Mutating a nanobody against a TfoX N-terminal domain-containing protein

The target, a TfoX N-terminal domain-containing protein from unclassified Candidatus Omnitrophota: MDKTGFLEYVLSDAMHGINGVTARAMFGAYGLYKDGLVFGIVDDEQLYLKVGSTNISQYRSRQSHPLTYEGKNKKEIALPYWEVPIDVLEDRELLAEWIEKAVQISRNPKKAKK

The starting nanobody (VHH): QVQLVESGGGLVQAGGSLTLSCVASGRTSSINIMGWFRQAPGKEREFVAAINLEYDIPNYADSVKGRFTISRDDAKNTVYLQMNSLKPEETAVYYCAASRLELWSSDPSDYNYWGQGTQVTVSS

Folding the sequences together gives this model.
Amino acid sequence: MDKTGFLEYVLSDAMHGINGVTARAMFGAYGLYKDGLVFGIVDDEQLYLKVGSTNISQYRSRQSHPLTYEGKNKKEIALPYWEVPIDVLEDRELLAEWIEKAVQISRNPKKAKK
Amino acid sequence: QVQLVESGGGLVQAGGSLTLSCVASGRTSSINIMGWFRQAPGKEREFVAAINLEYDIPNYADSVKGRFTISRDDAKNTVYLQMNSLKPEETAVYYCAASRLELWSSDPSDYNYWGQGTQVTVSS
Repeated sequence: MDKTGFLEYVLSDAMHGINGVTARAMFGAYGLYKDGLVFGIVDDEQLYLKVGSTNISQYRSRQSHPLTYEGKNKKEIALPYWEVPIDVLEDRELLAEWIEKAVQISRNPKKAKK
Repeated sequence: QVQLVESGGGLVQAGGSLTLSCVASGRTSSINIMGWFRQAPGKEREFVAAINLEYDIPNYADSVKGRFTISRDDAKNTVYLQMNSLKPEETAVYYCAASRLELWSSDPSDYNYWGQGTQVTVSS
């Protein structure tokens, strides 16, 4: 499945019935937003969702991992977006629950940073 | 609102180097991405580089990877574009741009604020 086909599957099938989702291109990947709030990333035919203290345990229990990119000075930076396991991706109701938690993290951020 | 002011443009010989600066002022707390686009005569504005300010992660157009470096000075709300090994085809007006999106984009329509541009001319 190519990048466009996987994104379409995510938006049209896996996230069926979730309103207000948009995707924005970011260098061969896509940022996913609900009502203007970022909640996920599609990269390399994988879905990643925003993770915080309230939901990280469900990712760790499934041995998921964070998305990483190369940062300044060629350091790898782990983003707070973790891979959705295939069993969750293929379960619309469970995926919707995980997405709702990701959106809530964006809706109520602790903006202690800069 | 947010104002972006570029500086550092000018004339340079092919193979030379130049550093562009962009200072952001105003309501800068809403900005998550700063970057650079360029527009040569008769061409569309094209993405050059951007940096996500929260994660400090840069992204580059393929044509400039390895030669250009985007960086920032957090204390000064300033982003820099170090351009090395410049080619004559990189002659263009270079624009600083900023976005409220949390993740970076190569699409100019996703950028909310734009500078006036600074001319870079690379002579052969």

The site is mostly β-strand, with loops contributing target F27, L79 and P80. The binder's CDR3 lies across hydrophobic target residues M26, V38 and I41, with charged R24 and K50 nearby, while CDR2 meets the target stretch from Y69 to P80. Numbering is sequential along each chain, not Kabat or IMGT.

Every structure and effect on binding here comes from prediction, with no laboratory measurement. Each variant is built on and compared with the parent sequence, meaning the best design so far.

1. S29D changes a CDR1 residue with no steady target contact, and W104F a CDR3 residue that rests against target M26, F27 and Y69. With both, the binder is predicted to hold the target less firmly, and no reliable pose emerges. Phenylalanine may be too small to replace the indole, though the added charge at 29 could also matter.

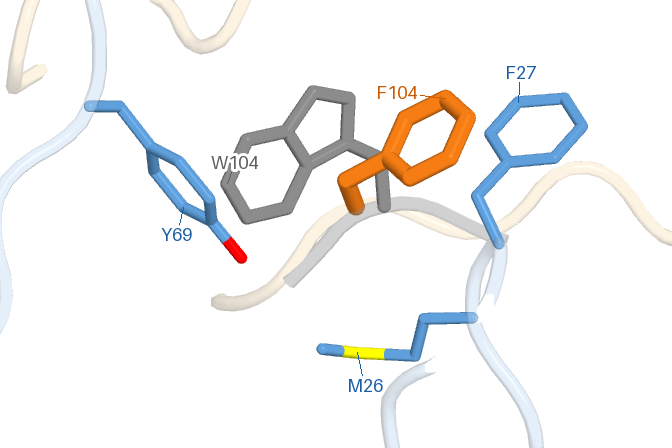
W104F beside target M26, F27 and Y69, with the old side chain gray, the new one orange and target residues blue. Only one of the repeated predictions is pictured each time, with dashes for its possible hydrogen bonds; a bond that most other predictions lack is treated as absent in the text.

2. E102W replaces a CDR3 glutamate that touches target V38 and forms a salt bridge with target K50. Following this mutation, the binder is expected to bind more weakly. The model cannot place it confidently, probably because tryptophan gives up the charge pairing and needs much more room.

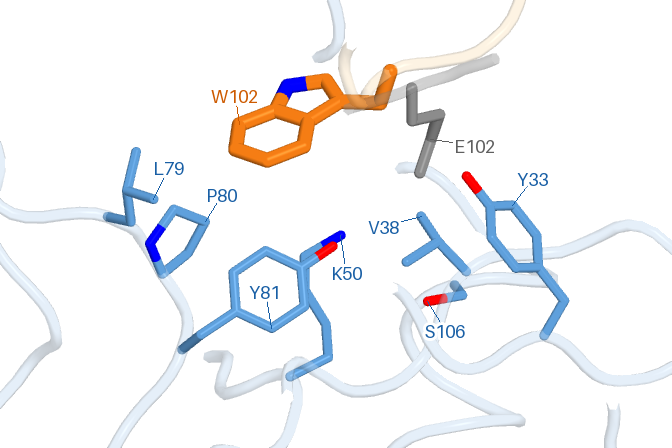
E102W with target residues including V38, K50 and Y81.

3. S105Q lengthens a CDR3 serine that only grazes target A25 and F27. Relative to the parent sequence, it makes the predicted interaction neither appreciably stronger nor weaker. Q105 hydrogen bonds to target Y33, and binder E54 trades its contact with target K113 for a salt bridge to target K110. A new hydrogen bond can merely replace one to water, which may explain the tie. The parent sequence stays.

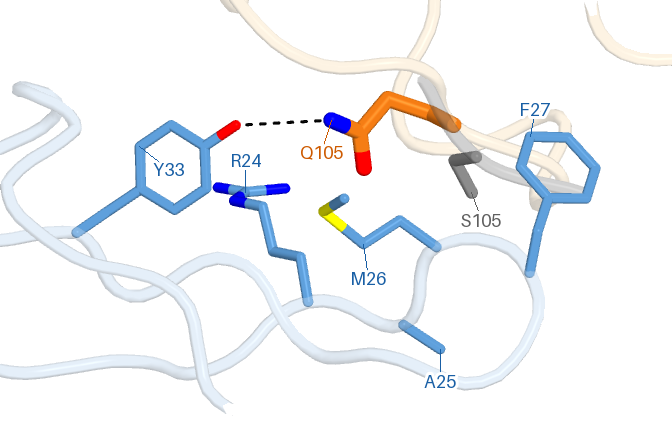
S105Q with target R24, A25, M26, F27 and Y33.

4. L103V and W104F shrink neighboring CDR3 residues: the leucine sits against target M26, V38 and I41, the tryptophan against target M26, F27 and Y69. Carrying both, the binder forms a weaker predicted interaction than the parent sequence, with no dependable pose. The smaller side chains plausibly leave the hydrophobic patch underfilled, but their effects cannot be separated.

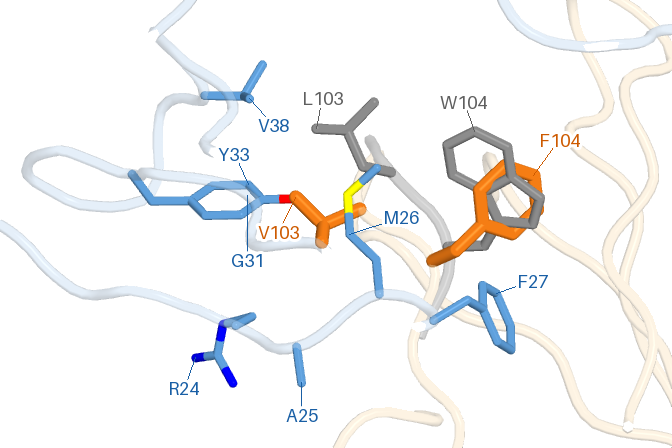
L103V and W104F, laid onto the earlier design's pose, near target M26, F27 and V38.

5. E102D shortens the acid paired with target K50, and L103F enlarges the residue contacting target M26, V38 and I41. This variant behaves as a compromised binder in the model, which finds no convincing placement. Aspartate may fall short of the lysine, or the ring may crowd its surroundings.

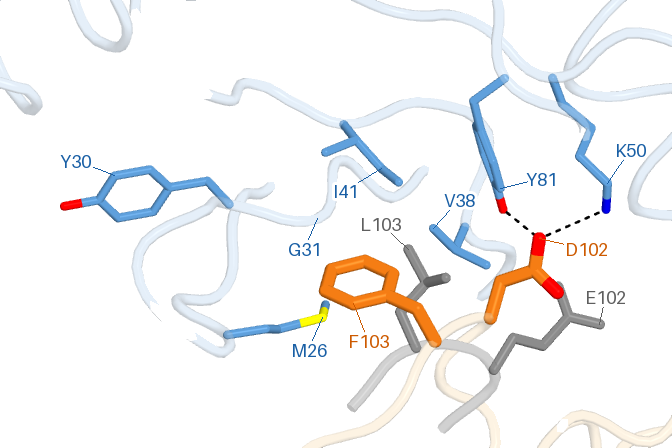
L103F and E102D with target residues including M26, V38, I41 and K50.

6. N59M changes a CDR2 residue lying against target F27, alongside L103F at the target M26, V38 and I41 patch. With these mutations, the binder is predicted to hold the target about as firmly, so neither is kept. M59 still touches F27, and F103 adds target L79 and Y81 to the leucine's contacts, while binder E54 leaves target K113. A ring evidently can fit at 103. That makes E102D the likelier problem in variant 5, unless N59M is compensating here.

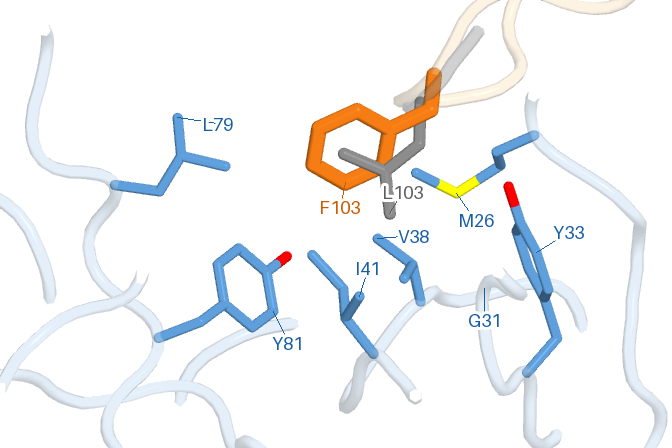
L103F with target residues including M26, V38, I41, L79 and Y81.

7. L101D puts an acid in place of a CDR3 leucine that leans on target R24 and Y33. Following this mutation, predicted binding is weaker and the pose is uncertain. A negative charge near arginine looks reasonable, but aspartate may be too short to pair well with it, while also giving up the leucine's nonpolar contact.

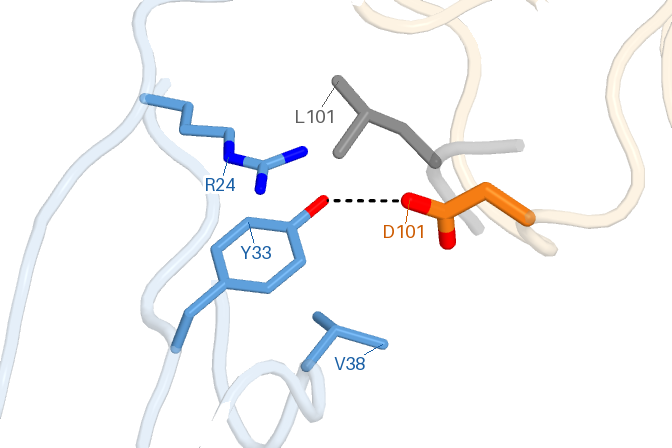
L101D with target R24, Y33 and V38.

8. L101R replaces the same leucine beside target R24 and Y33, and W104F the tryptophan against target M26, F27 and Y69. Relative to the parent sequence, the pair makes the modelled interaction weaker, leaving no trustworthy pose. Repulsion from R24 is one possible cause. W104F has also appeared in variants 1 and 4, which casts suspicion on it, although never as the only mutation.

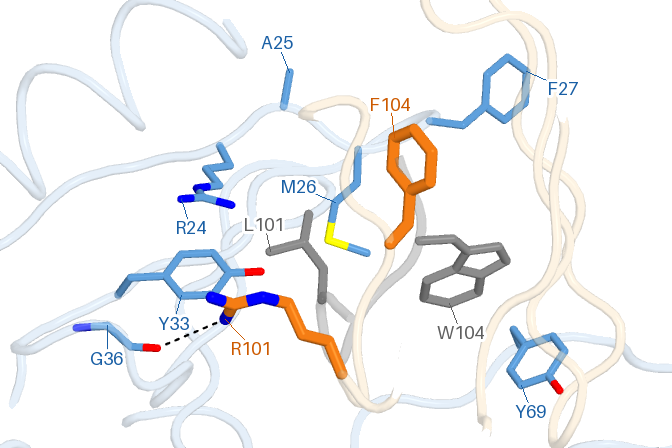
W104F and L101R with target residues including R24, M26, F27, Y33 and Y69.

9. S105R introduces a long, positive side chain where serine brushes target A25 and F27. Carrying it, the binder forms an interaction predicted to be weaker than the parent sequence's, and it cannot be positioned with confidence. Since glutamine is tolerated, the trouble may be arginine's greater bulk or its charge near target R24.

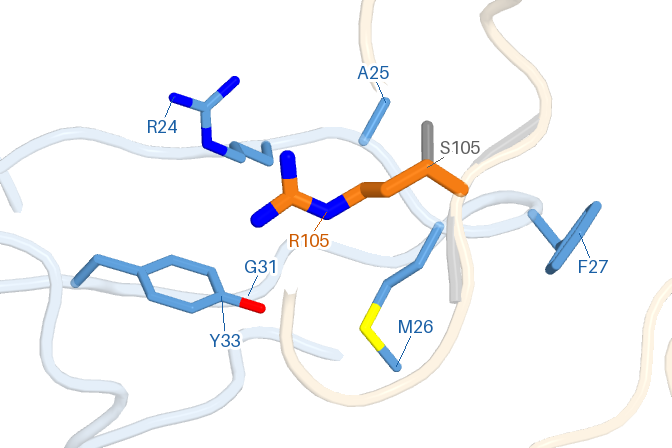
S105R, laid onto the earlier design's pose, near target R24, A25, F27 and Y33.

10. I57R changes a CDR2 residue nestled among target Y69, I77 and L79, and D110E extends a CDR3 acid that forms a salt bridge with target R24. This variant behaves as a poorer binder in the prediction, without a settled pose. Putting a charge into a hydrophobic contact seems the more disruptive change, but neither is tested alone.

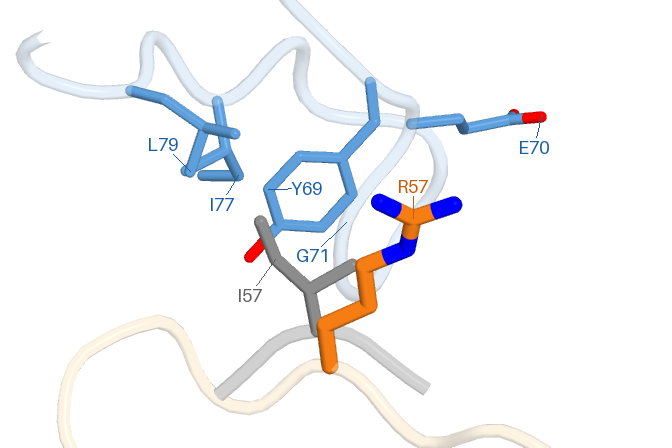
I57R with target Y69, E70, G71, I77 and L79.

11. N59R replaces the CDR2 asparagine next to target F27. With this mutation, the binder is predicted to hold the target more firmly, and the variant becomes the parent sequence. R59 keeps the F27 contact and also reaches target Y69. Arginine's long chain and flat, charged tip suit aromatic rings, which may explain a gain not seen with methionine in variant 6, though that variant also carries L103F.

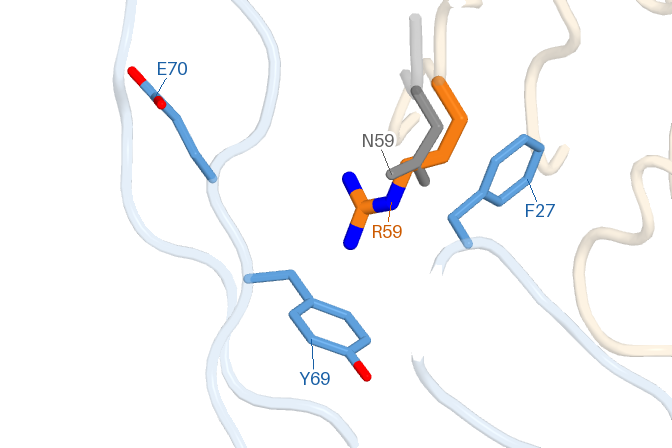
N59R with target F27, Y69 and E70.

12. D56W replaces a CDR2 aspartate that forms a salt bridge with target K72, and L101G removes the side chain touching target R24 and Y33. Following these mutations, the binder is expected to bind more weakly. W56 still lies against K72 but cannot pair with its charge, and G101 has no steady contact. Binder Y55 gains target I77, while binder P58 loses target G71. Either the lost salt bridge or the emptied position could account for the decline.

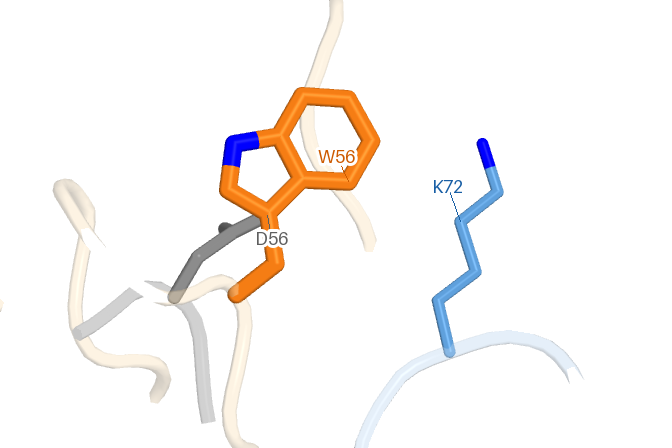
D56W beside target K72.

13. Y55F removes the hydroxyl from a CDR2 ring resting on target L79 and P80, and L101E replaces the leucine at target R24 and Y33. Relative to the parent sequence, they make the predicted interaction stronger, and both are carried forward. F55 keeps the tyrosine's contacts, E101 forms a salt bridge with R24, and binder P58 loses target G71. Glutamate's extra methylene may provide reach that aspartate lacks. However, variant 7 has a different background, and Y55F may contribute here.

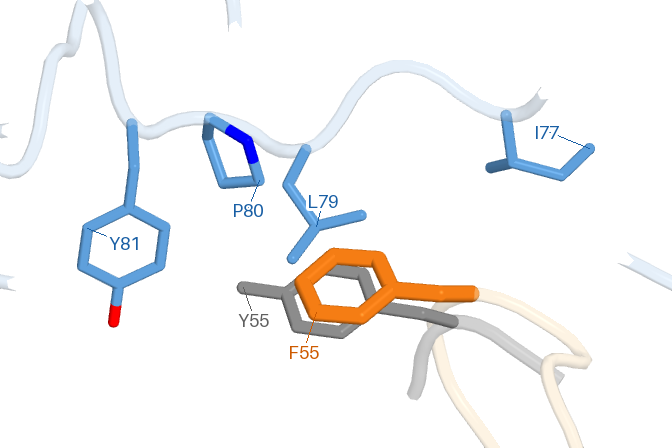
Y55F with target I77, L79, P80 and Y81.

14. I33L alters a CDR1 residue with no steady target contact, and E54D shortens a CDR2 acid that, in the current parent sequence, pairs with target K111. Carrying both, the binder forms a far stronger predicted interaction, and this becomes the new parent sequence. Neither L33 nor D54 contacts the target steadily, but binder E101 now rests against target Y33 and hydrogen bonds to it. The mutated residues' own contacts do not explain the gain; an indirect adjustment of the loops is possible.

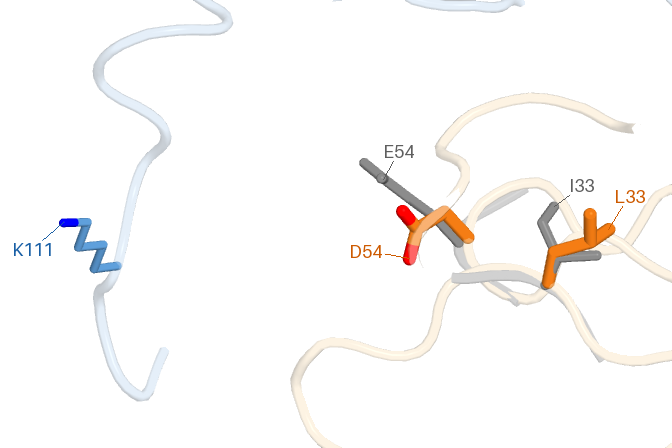
E54D and I33L, with target K111.

15. L103I changes a leucine now contacting target M26, V38, I41 and Y81, and D110M an aspartate that now only skims target R24. This variant behaves as a severely compromised binder in the model and is not kept. I103 loses I41. M110 settles against target R24 and Y33, and binder E101 loses its salt bridge to R24, although binder E102 gains a hydrogen bond to target Y81. Isoleucine's β-branch may fit poorly, methionine may disturb the charge pair, or both.

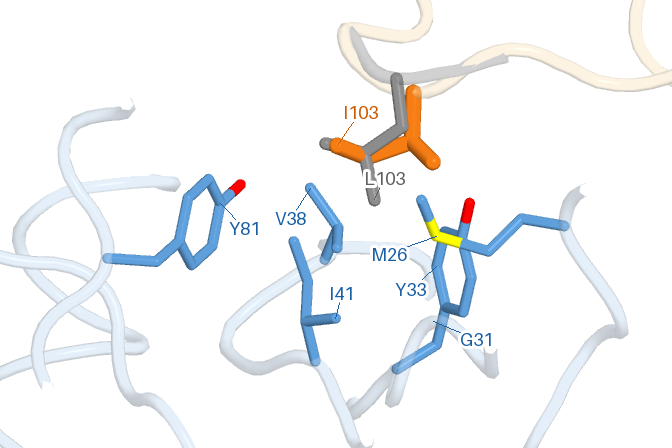
L103I with target residues including M26, V38, I41 and Y81.

16. S105D and S106R replace adjacent CDR3 serines, the first just brushing target F27 and the second lying against it. With both, the binder is predicted to hold the target far less firmly, so the parent sequence stays. D105 makes only glancing contact with target R24 and F27, and R106 keeps F27. Binder E102 gains a hydrogen bond to target Y81, but E101 loses packing against target Y33, L103 against target Y81, and W104 against target M26. The charged pair probably shifts CDR3 out of its close fit.

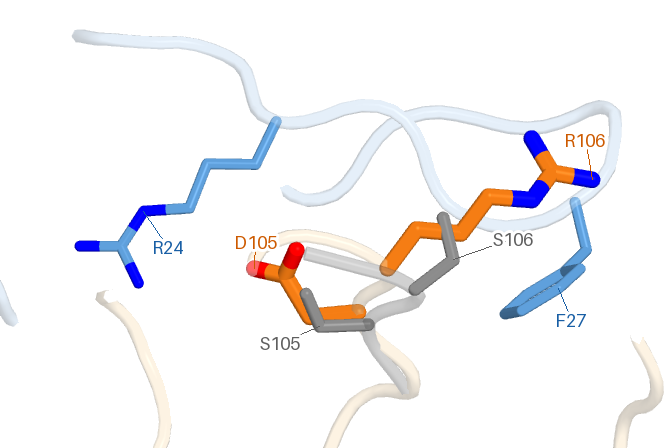
S106R and S105D with target R24 and F27.

The best design is variant 14, which carries I33L, E54D, Y55F, N59R and L101E. It has a confidently modelled interface and is predicted to bind far better than the starting nanobody.

Its sequence: QVQLVESGGGLVQAGGSLTLSCVASGRTSSINLMGWFRQAPGKEREFVAAINLDFDIPRYADSVKGRFTISRDDAKNTVYLQMNSLKPEETAVYYCAASREELWSSDPSDYNYWGQGTQVTVSS

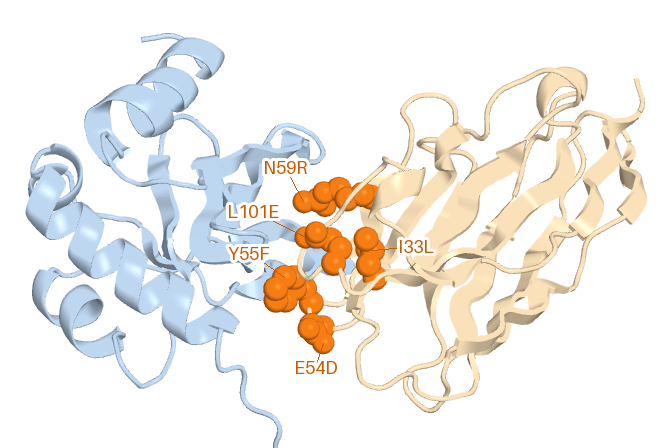
The whole final complex, with the target pale blue, the binder pale orange and side chains that differ from the start as orange spheres.

The predictions favor a hydrophobic CDR3 center flanked by acids. Binder L103 covers target M26, V38, I41 and Y81, and W104 covers target M26, F27, Y69 and L79. Phenylalanine appears tolerable at 103. Variants with valine or isoleucine there, or phenylalanine at 104, all fare worse, though always alongside another mutation. Glutamate is favored at both 101, for target R24 and Y33, and 102, for target K50.

In CDR2, the predictions favor an aromatic ring at 55 against target L79 and P80, an acid at 56 for target K72, and a hydrophobic residue at 57 against target I77. Arginine at 59 is the only gain isolated to a single mutation, and it joins framework F47, W104 and S106 around target F27. L33 and D54 are best kept together, since their large predicted benefit is neither separated nor explained.

The predictions argue against shortening the acids at 101 and 102, replacing E102 with a bulky aromatic, or adding positive charge near target R24. They also favor leaving 105 and 106 uncharged and keeping D110, so that CDR3 can hold its fit against the target.